How does a small helical protein hold a surface that is greasy and polar at once? The site here sets small nonpolar side chains on strands beside an arginine, a histidine and a tryptophan, and borders them with a loop rich in glycine, serine and alanine, where much of what is on offer is bare backbone. A binder has to bury nonpolar surface there without leaving polar groups unsatisfied.

The target is a small secreted protein from the Colletotrichum orchidearum species complex, a group of plant-associated fungi; the sequence shown may be one domain of it. The binder is a 73-residue minibinder built from helices. Structures and outcomes alike are computed here; nothing has been measured in a laboratory.

Target: MHFTTLLPFLLTTASALKVAYYYDGGCKDHAVTPPNAPTKGTCYNYQWTNSNSAKITQCNPKAKRCGCAFYPEANCKGSAWLAHTDPGAANCASNWGHGFQSFACTEVY

Starting binder: MNIELAGKKFESAEDFYNFVKENFPKQKEAAENFEKQAKEQGLSPEEGAELFYAILEGQDPFKEEEEKLKKAA

This starting binder is the first incumbent. Each mutant below is compared with the incumbent of its moment and replaces it only if it is predicted to do better.

What happens when the binder takes Q37H in helix 2, P45L and L51F in helix 3, and F62L in helix 4, all at once?

Prediction: this mutant underperforms the incumbent in silico, so the starting binder stays. There, the Q37 side chain hydrogen-bonds to the backbone of the target's A80 and L82 and packs against W81 and L82. L51 lightly touches R65, G67, L82, H84, T106 and V108, while P45 and F62 have no steady contact. The model cannot place the mutant with confidence, so its new contacts are unknown. Swapping an amide for a histidine ring may spoil a polar match, but four mutations arrive together and none can be singled out.

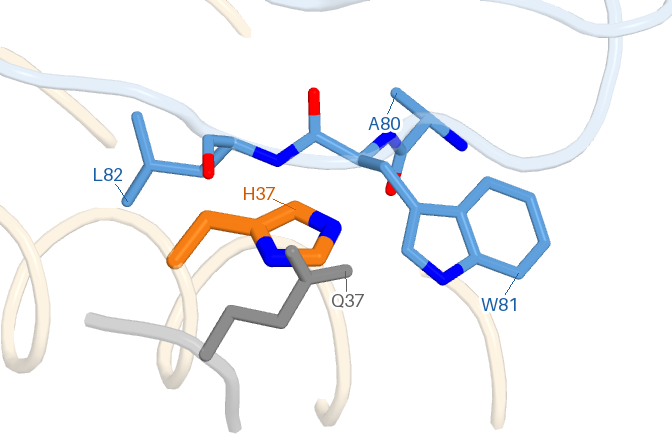
Q37H on the binder, laid onto the earlier design's pose, with the old side chain in gray, the new one in orange and the target's A80, W81 and L82 in blue. Each close-up shows one of several predicted models, with close polar atoms joined by dashes; the text counts only contacts that most of the models share.

What if A38R and Q41A in helix 2, L43T in the following loop, and I55L in helix 3 are combined?

Prediction: the combination is expected to bind more weakly than the incumbent, which is kept. In the incumbent, Q41 hydrogen-bonds through its side chain to the backbone of L82 and to H84, and also packs on H84. L43 rests on H84 too, I55 packs on C68 and T106, and A38 only grazes L82. No reliable placement emerges for the mutant. Alanine at 41 cannot make the side-chain hydrogen bonds, a plausible cost, though the blame cannot be divided among the four.

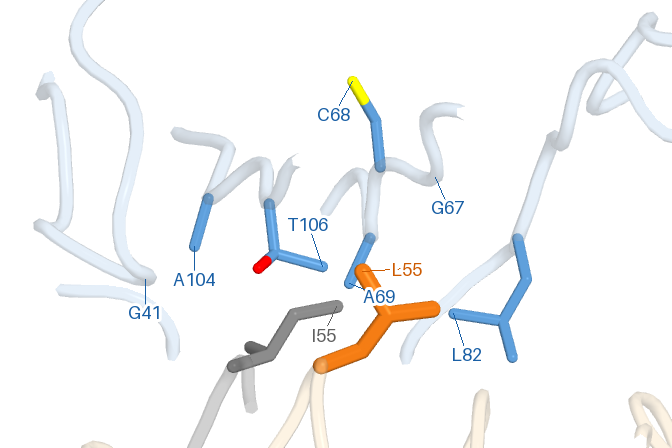
I55L on the binder, with the target's G41, G67, C68, A69, L82, A104 and T106.

Q41 sits near the end of helix 2, facing the target's L82 and H84. How does Q41Y fare there by itself?

Prediction: Q41Y is predicted to destabilize the complex, and the incumbent holds. The glutamine it removes bonds to the backbone of L82 and to H84 while packing on H84. Where the tyrosine goes is not confidently modelled. It is bulkier and carries a hydroxyl in place of the amide, so it probably cannot fill the same polar role in the same space.

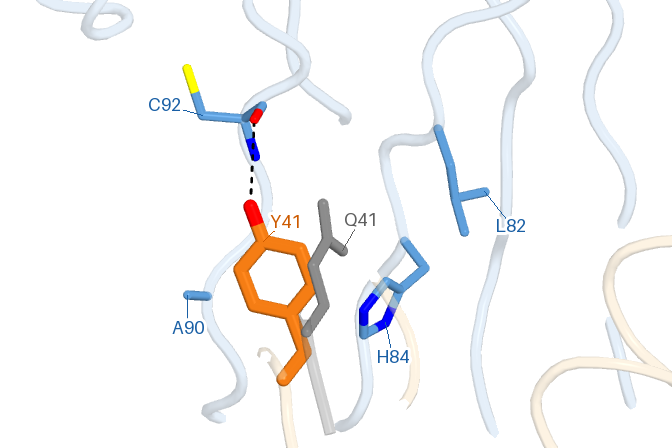
Q41Y on the binder, with the target's L82, H84, A90 and C92.

L51 lies in the middle of helix 3, opposite several target strands. What does trimming it with L51A do?

Prediction: the predicted effect is strongly negative, and the incumbent is unchanged. L51 touches R65, G67, L82, H84, T106 and V108, each only lightly. The model finds no dependable pose for the alanine version. The likely reason is size: alanine offers much less nonpolar surface to share among those neighbors.

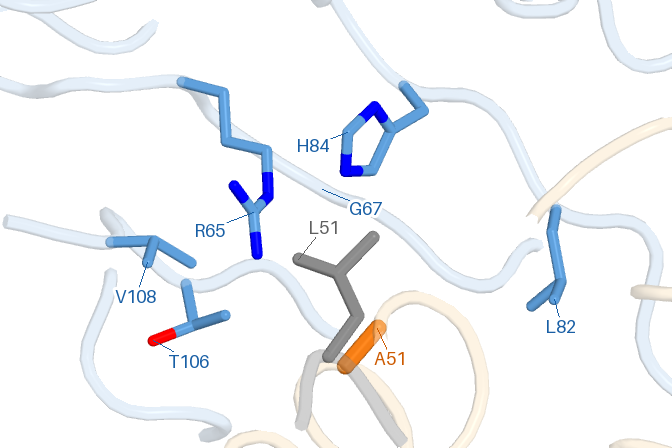
L51A on the binder, with the target's R65, G67, L82, H84, T106 and V108.

And if the same leucine becomes a long, charged side chain, L51K?

Prediction: this mutant, too, is computed to be far worse than the incumbent, which remains the starting binder. The light contacts of L51 with the same six target residues are what is at stake, and the lysine's own contacts cannot be read with confidence. Lysine has length but brings a positive charge to a largely nonpolar spot that also holds the positively charged R65, which probably explains the penalty.

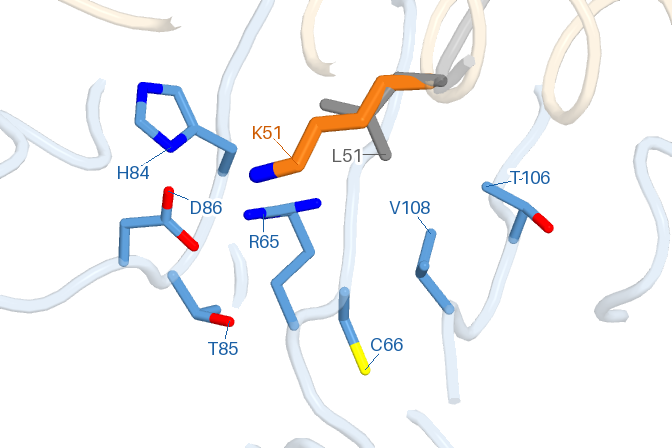
L51K on the binder, laid onto the earlier design's pose, with the target's R65, C66, H84, T85, D86, T106 and V108.

One turn further along helix 3, I55 faces the target's C68 and T106. What does the polar mutation I55Q do?

Prediction: I55Q is predicted to destabilize the complex severely, leaving the incumbent in place. Isoleucine packs on both C68 and T106; the glutamine has no trustworthy modelled position. An amide buried where a nonpolar side chain had been would probably lose its contact with water without a sure partner in return.

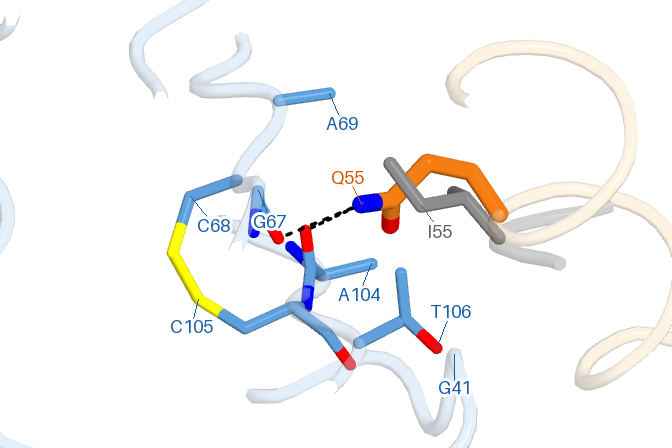
I55Q on the binder, with the target's G41, G67, C68, A69, A104, C105 and T106.

At the start of helix 2, E29 meets the target's glycine-serine loop. Does its charge matter, as tested by E29Q?

Prediction: E29Q performs about the same as the incumbent in silico, and is not carried forward. The glutamate packs on G78 and S79 and hydrogen-bonds to S79; the glutamine keeps only the packing on S79. Since those losses leave the predicted result level, the negative charge is probably not essential here.

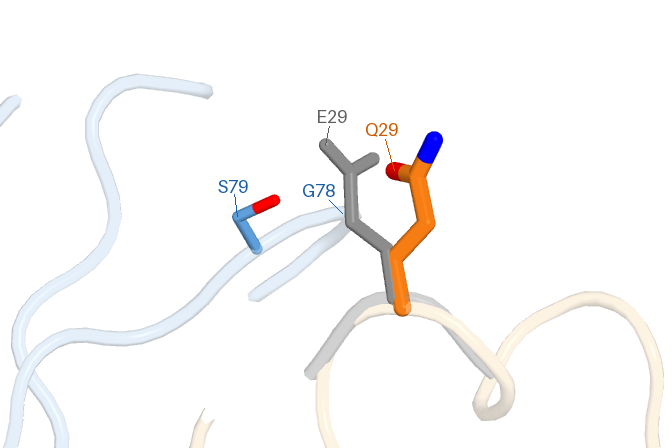
E29Q on the binder, with the target's G78 and S79.

Back at position 37, what does a flexible nonpolar side chain do, in the single mutation Q37M?

Prediction: Q37M underperforms in silico, so the incumbent stays. Q37 bonds to the backbone of A80 and L82 and packs on W81 and L82, whereas the methionine is not confidently placed. Methionine can still offer nonpolar surface but is a poor replacement for an amide's hydrogen bonds, and that is the likely cost.

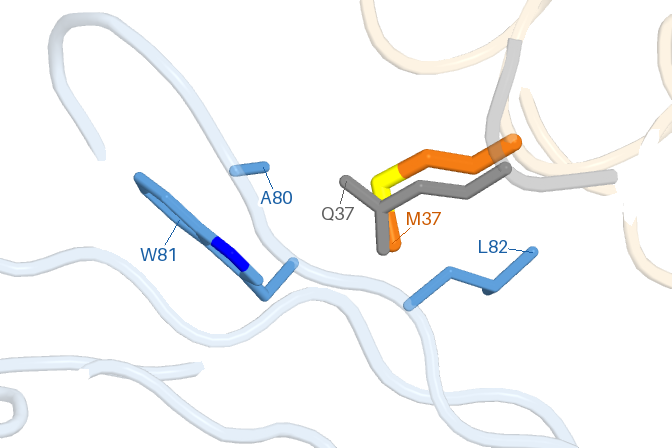
Q37M on the binder, with the target's A80, W81 and L82.

F34 sits in helix 2, against the target's A69 and L82. What follows from the smaller side chain of F34V?

Prediction: F34V outperforms the incumbent in silico and becomes the new one. The phenylalanine packs on A69 and L82, while the valine only brushes A80 and L82. Nearby, the E29 side chain gains a hydrogen bond to the backbone of S79 but comes close to the like-charged E73, and Q37 no longer packs on L82. These mixed changes do not explain the gain; a less bulky side chain may simply fit better.

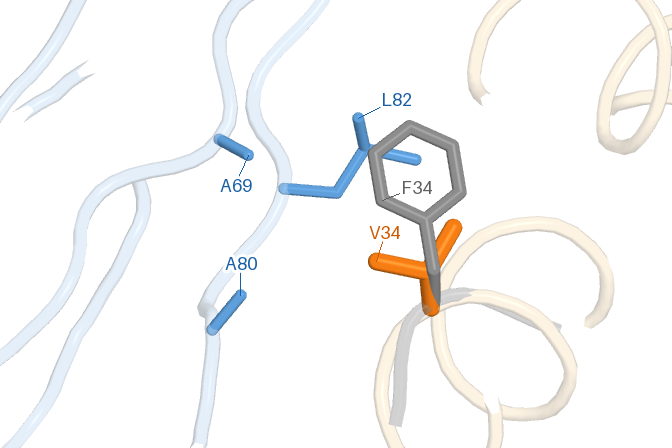
F34V on the binder, with the target's A69, A80 and L82.

With V34 in place, E57 in helix 3 points away from any steady target contact. What does E57S change?

Prediction: next to nothing; the mutant ranks level with the incumbent, which is retained. Position 57 has no steady contact before or after. Elsewhere, L51 now packs on L82, while E29 stops packing on G78 and A30 loses its backbone-to-backbone hydrogen bond with G78. A residue that does not touch the target would be expected to matter little to binding.

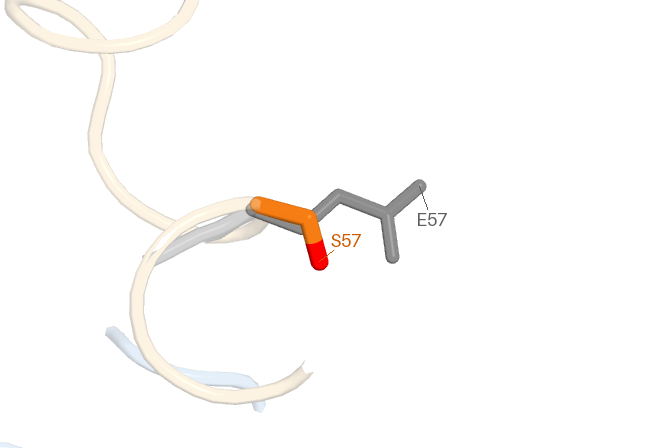
E57S on the binder, with no target residue close enough to be drawn.

What if E57S returns together with S12K in a loop, Y17W in helix 1 and K26Q in helix 2?

Prediction: this mutant is predicted to bind more tightly than the incumbent, and all four mutations are carried forward. Positions 12, 17 and 57 have no steady target contact in either version. K26 gives up a backbone-to-backbone hydrogen bond with G78, and E29 loses its bond to the backbone of S79, but V34 now packs firmly on A80 and L82. That added nonpolar contact may help. E57S alone makes no difference, yet the shares of the other three remain unresolved.

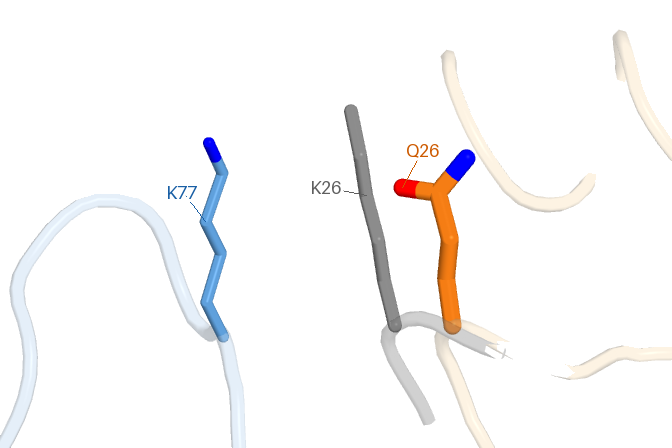
K26Q on the binder, with the target's K77.

Q27, early in helix 2, has no steady contact with the target. What does Q27P do there?

Prediction: Q27P is predicted to destabilize the complex, and the incumbent stays. Neither glutamine nor proline steadily touches the target, so direct contacts do not account for the drop. Proline generally fits poorly within a helix, and a disturbed helix 2 is a reasonable suspect.

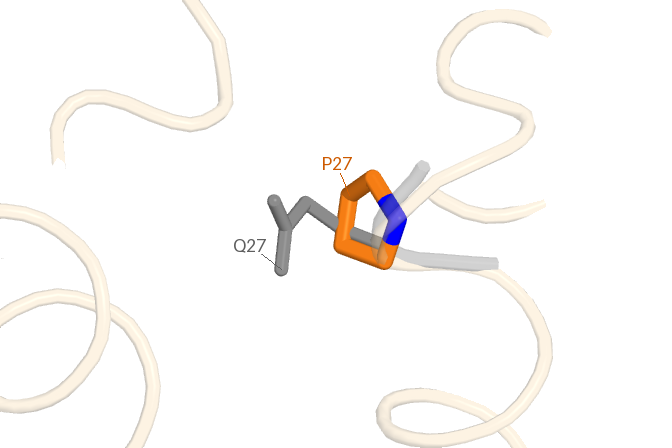
Q27P on the binder, with no target residue close enough to be drawn.

P45 opens helix 3, also without a steady target contact. Does replacing that proline, with P45A, make a difference?

Prediction: the predicted effect is neutral, and the incumbent is kept. Position 45 remains free of steady contact. E29 loses its packing on G78, and A30 its backbone-to-backbone hydrogen bond with that glycine, yet the overall result is level. Neither proline nor alanine appears to be specially needed here.

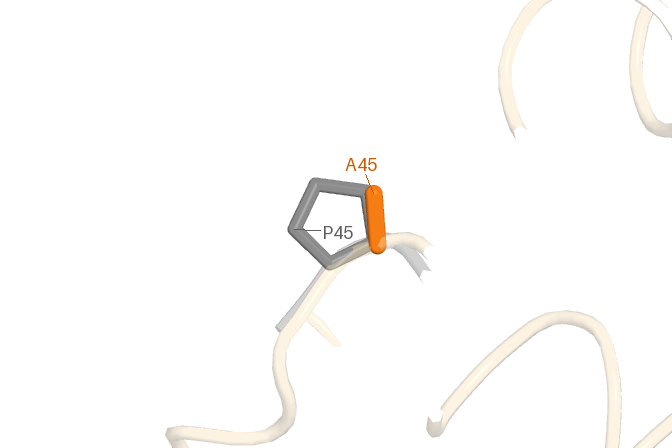
P45A on the binder, with no target residue close enough to be drawn.

E47, in helix 3, stands between the target's positive R65 and negative D86. What does the uncharged E47S do?

Prediction: E47S comes out on a par with the incumbent, which is not replaced. The glutamate packs on R65 and forms a salt bridge with it, but lies close to the like charge of D86. The serine keeps only a hydrogen bond from its backbone to R65. Around it, L43 shifts from R65 to D86, L51 packs on R65 and Q41 packs on A90. Losing an attraction and a repulsion together may roughly cancel.

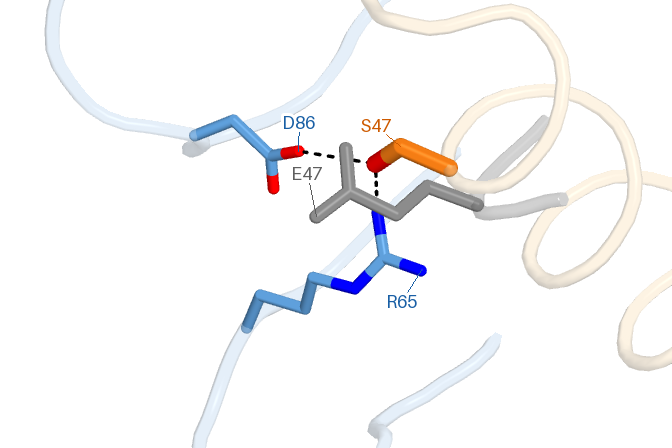
E47S on the binder, with the target's R65 and D86.

I55 now packs on the target's C68, A69, A104 and T106. Can another nonpolar side chain, I55M, serve in its place?

Prediction: I55M is predicted to bind more weakly, and the incumbent remains. Yet methionine keeps all four contacts and adds C105, and L51 gains packing on T106, while E29 loses G78. The contact list therefore does not explain the result. One possibility is that methionine, being more flexible, pays more to be held still.

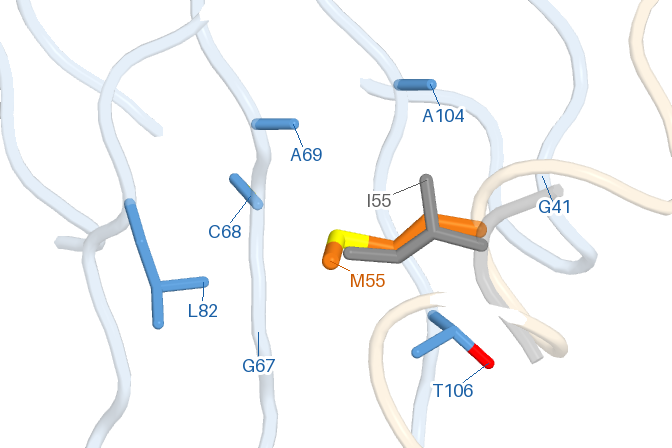
I55M on the binder, with the target's G41, G67, C68, A69, L82, A104 and T106.

P61 lies in helix 4, away from the target. What comes of P61A?

Prediction: P61A is predicted to stabilize the complex, and it becomes the new incumbent. Position 61 has no steady contact with either residue, so the interface offers no explanation. Alanine is generally comfortable in helices, and a sturdier helix 4 could be the source, though that is only an inference.

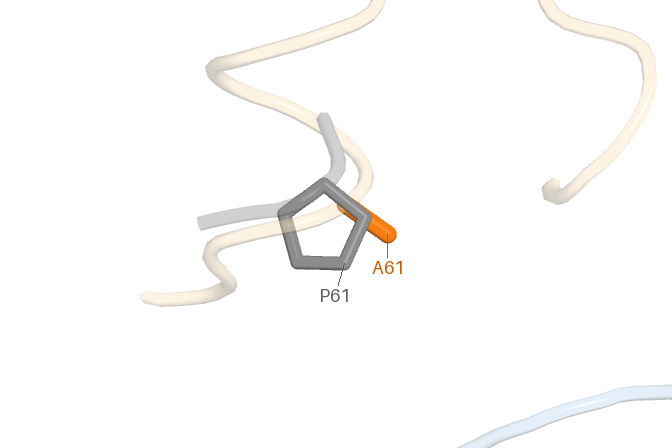
P61A on the binder, with no target residue close enough to be drawn.

What happens when A30V, N33Q and Q37A in helix 2 are joined by L51K in helix 3?

Prediction: the predicted effect is strongly negative, and the incumbent stands. In it, A30 shares a backbone-to-backbone hydrogen bond with G78 and packs on S79, the N33 side chain bonds to the backbone of A80, Q37 bonds to the backbone of L82 and packs on W81, and L51 packs on G67 and L82. The model gives the mutant no reliable pose. L51K alone is already far worse in the starting binder, so its charge is a likely contributor; the other three cannot be judged separately.

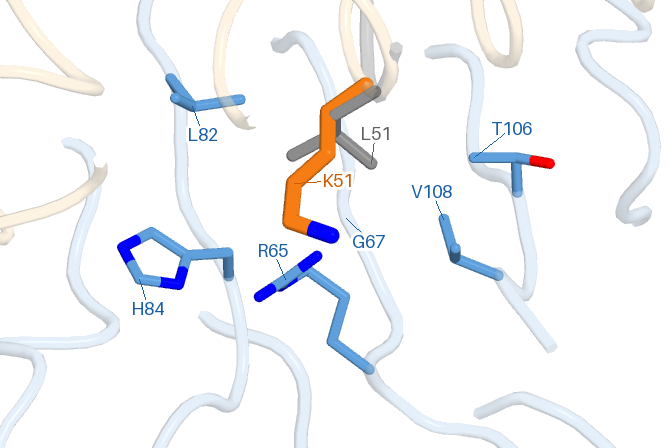
L51K on the binder, laid onto the earlier design's pose, with the target's R65, G67, L82, H84, T106 and V108.

Which binder is best overall? It is the P61A mutant, which also carries F34V, S12K, Y17W, K26Q and E57S, and it is predicted to be far better than the starting binder.

Final binder: MNIELAGKKFEKAEDFWNFVKENFPQQKEAAENVEKQAKEQGLSPEEGAELFYAILSGQDAFKEEEEKLKKAA

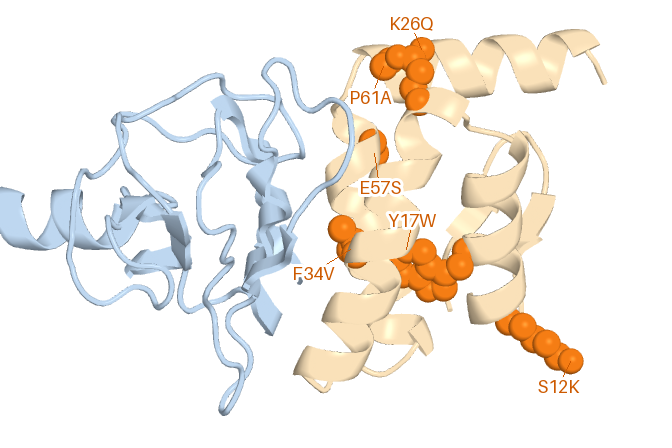
The whole final complex, with the target in pale blue, the binder in pale orange and the side chains that differ from the start as orange spheres.

What, then, does this target want from a binder? The predictions favor a nonpolar core on helix 3. Position 51, beside G67 and L82, should stay leucine: alanine and lysine are each far worse alone, and phenylalanine appears only in a losing combination. Position 55, over C68, A69, A104 and T106, favors isoleucine. Glutamine is far worse and methionine worse, while leucine is tested only in company.

Helix 2 needs polar side chains that can reach backbone. Glutamine is the best choice seen at 37, by W81 and L82, and at 41, by L82 and H84. Methionine at 37 and tyrosine at 41 each lose ground alone; the other replacements there fail only within combinations. Between them, position 34 favors valine over phenylalanine, near A80 and L82.

Charge at the rim looks optional: E29Q and E47S, each tested in a single background, change little despite lost contacts. Away from the interface, a proline at 27 is best avoided and alanine is preferred at 61, whereas 45 accepts either proline or alanine. The group S12K, Y17W and K26Q, taken with E57S, is worth keeping, though which members help is unknown. Above all, the predictions warn against putting charge or an unpaired amide into the nonpolar core, and against judging a mutation by its number of contacts alone.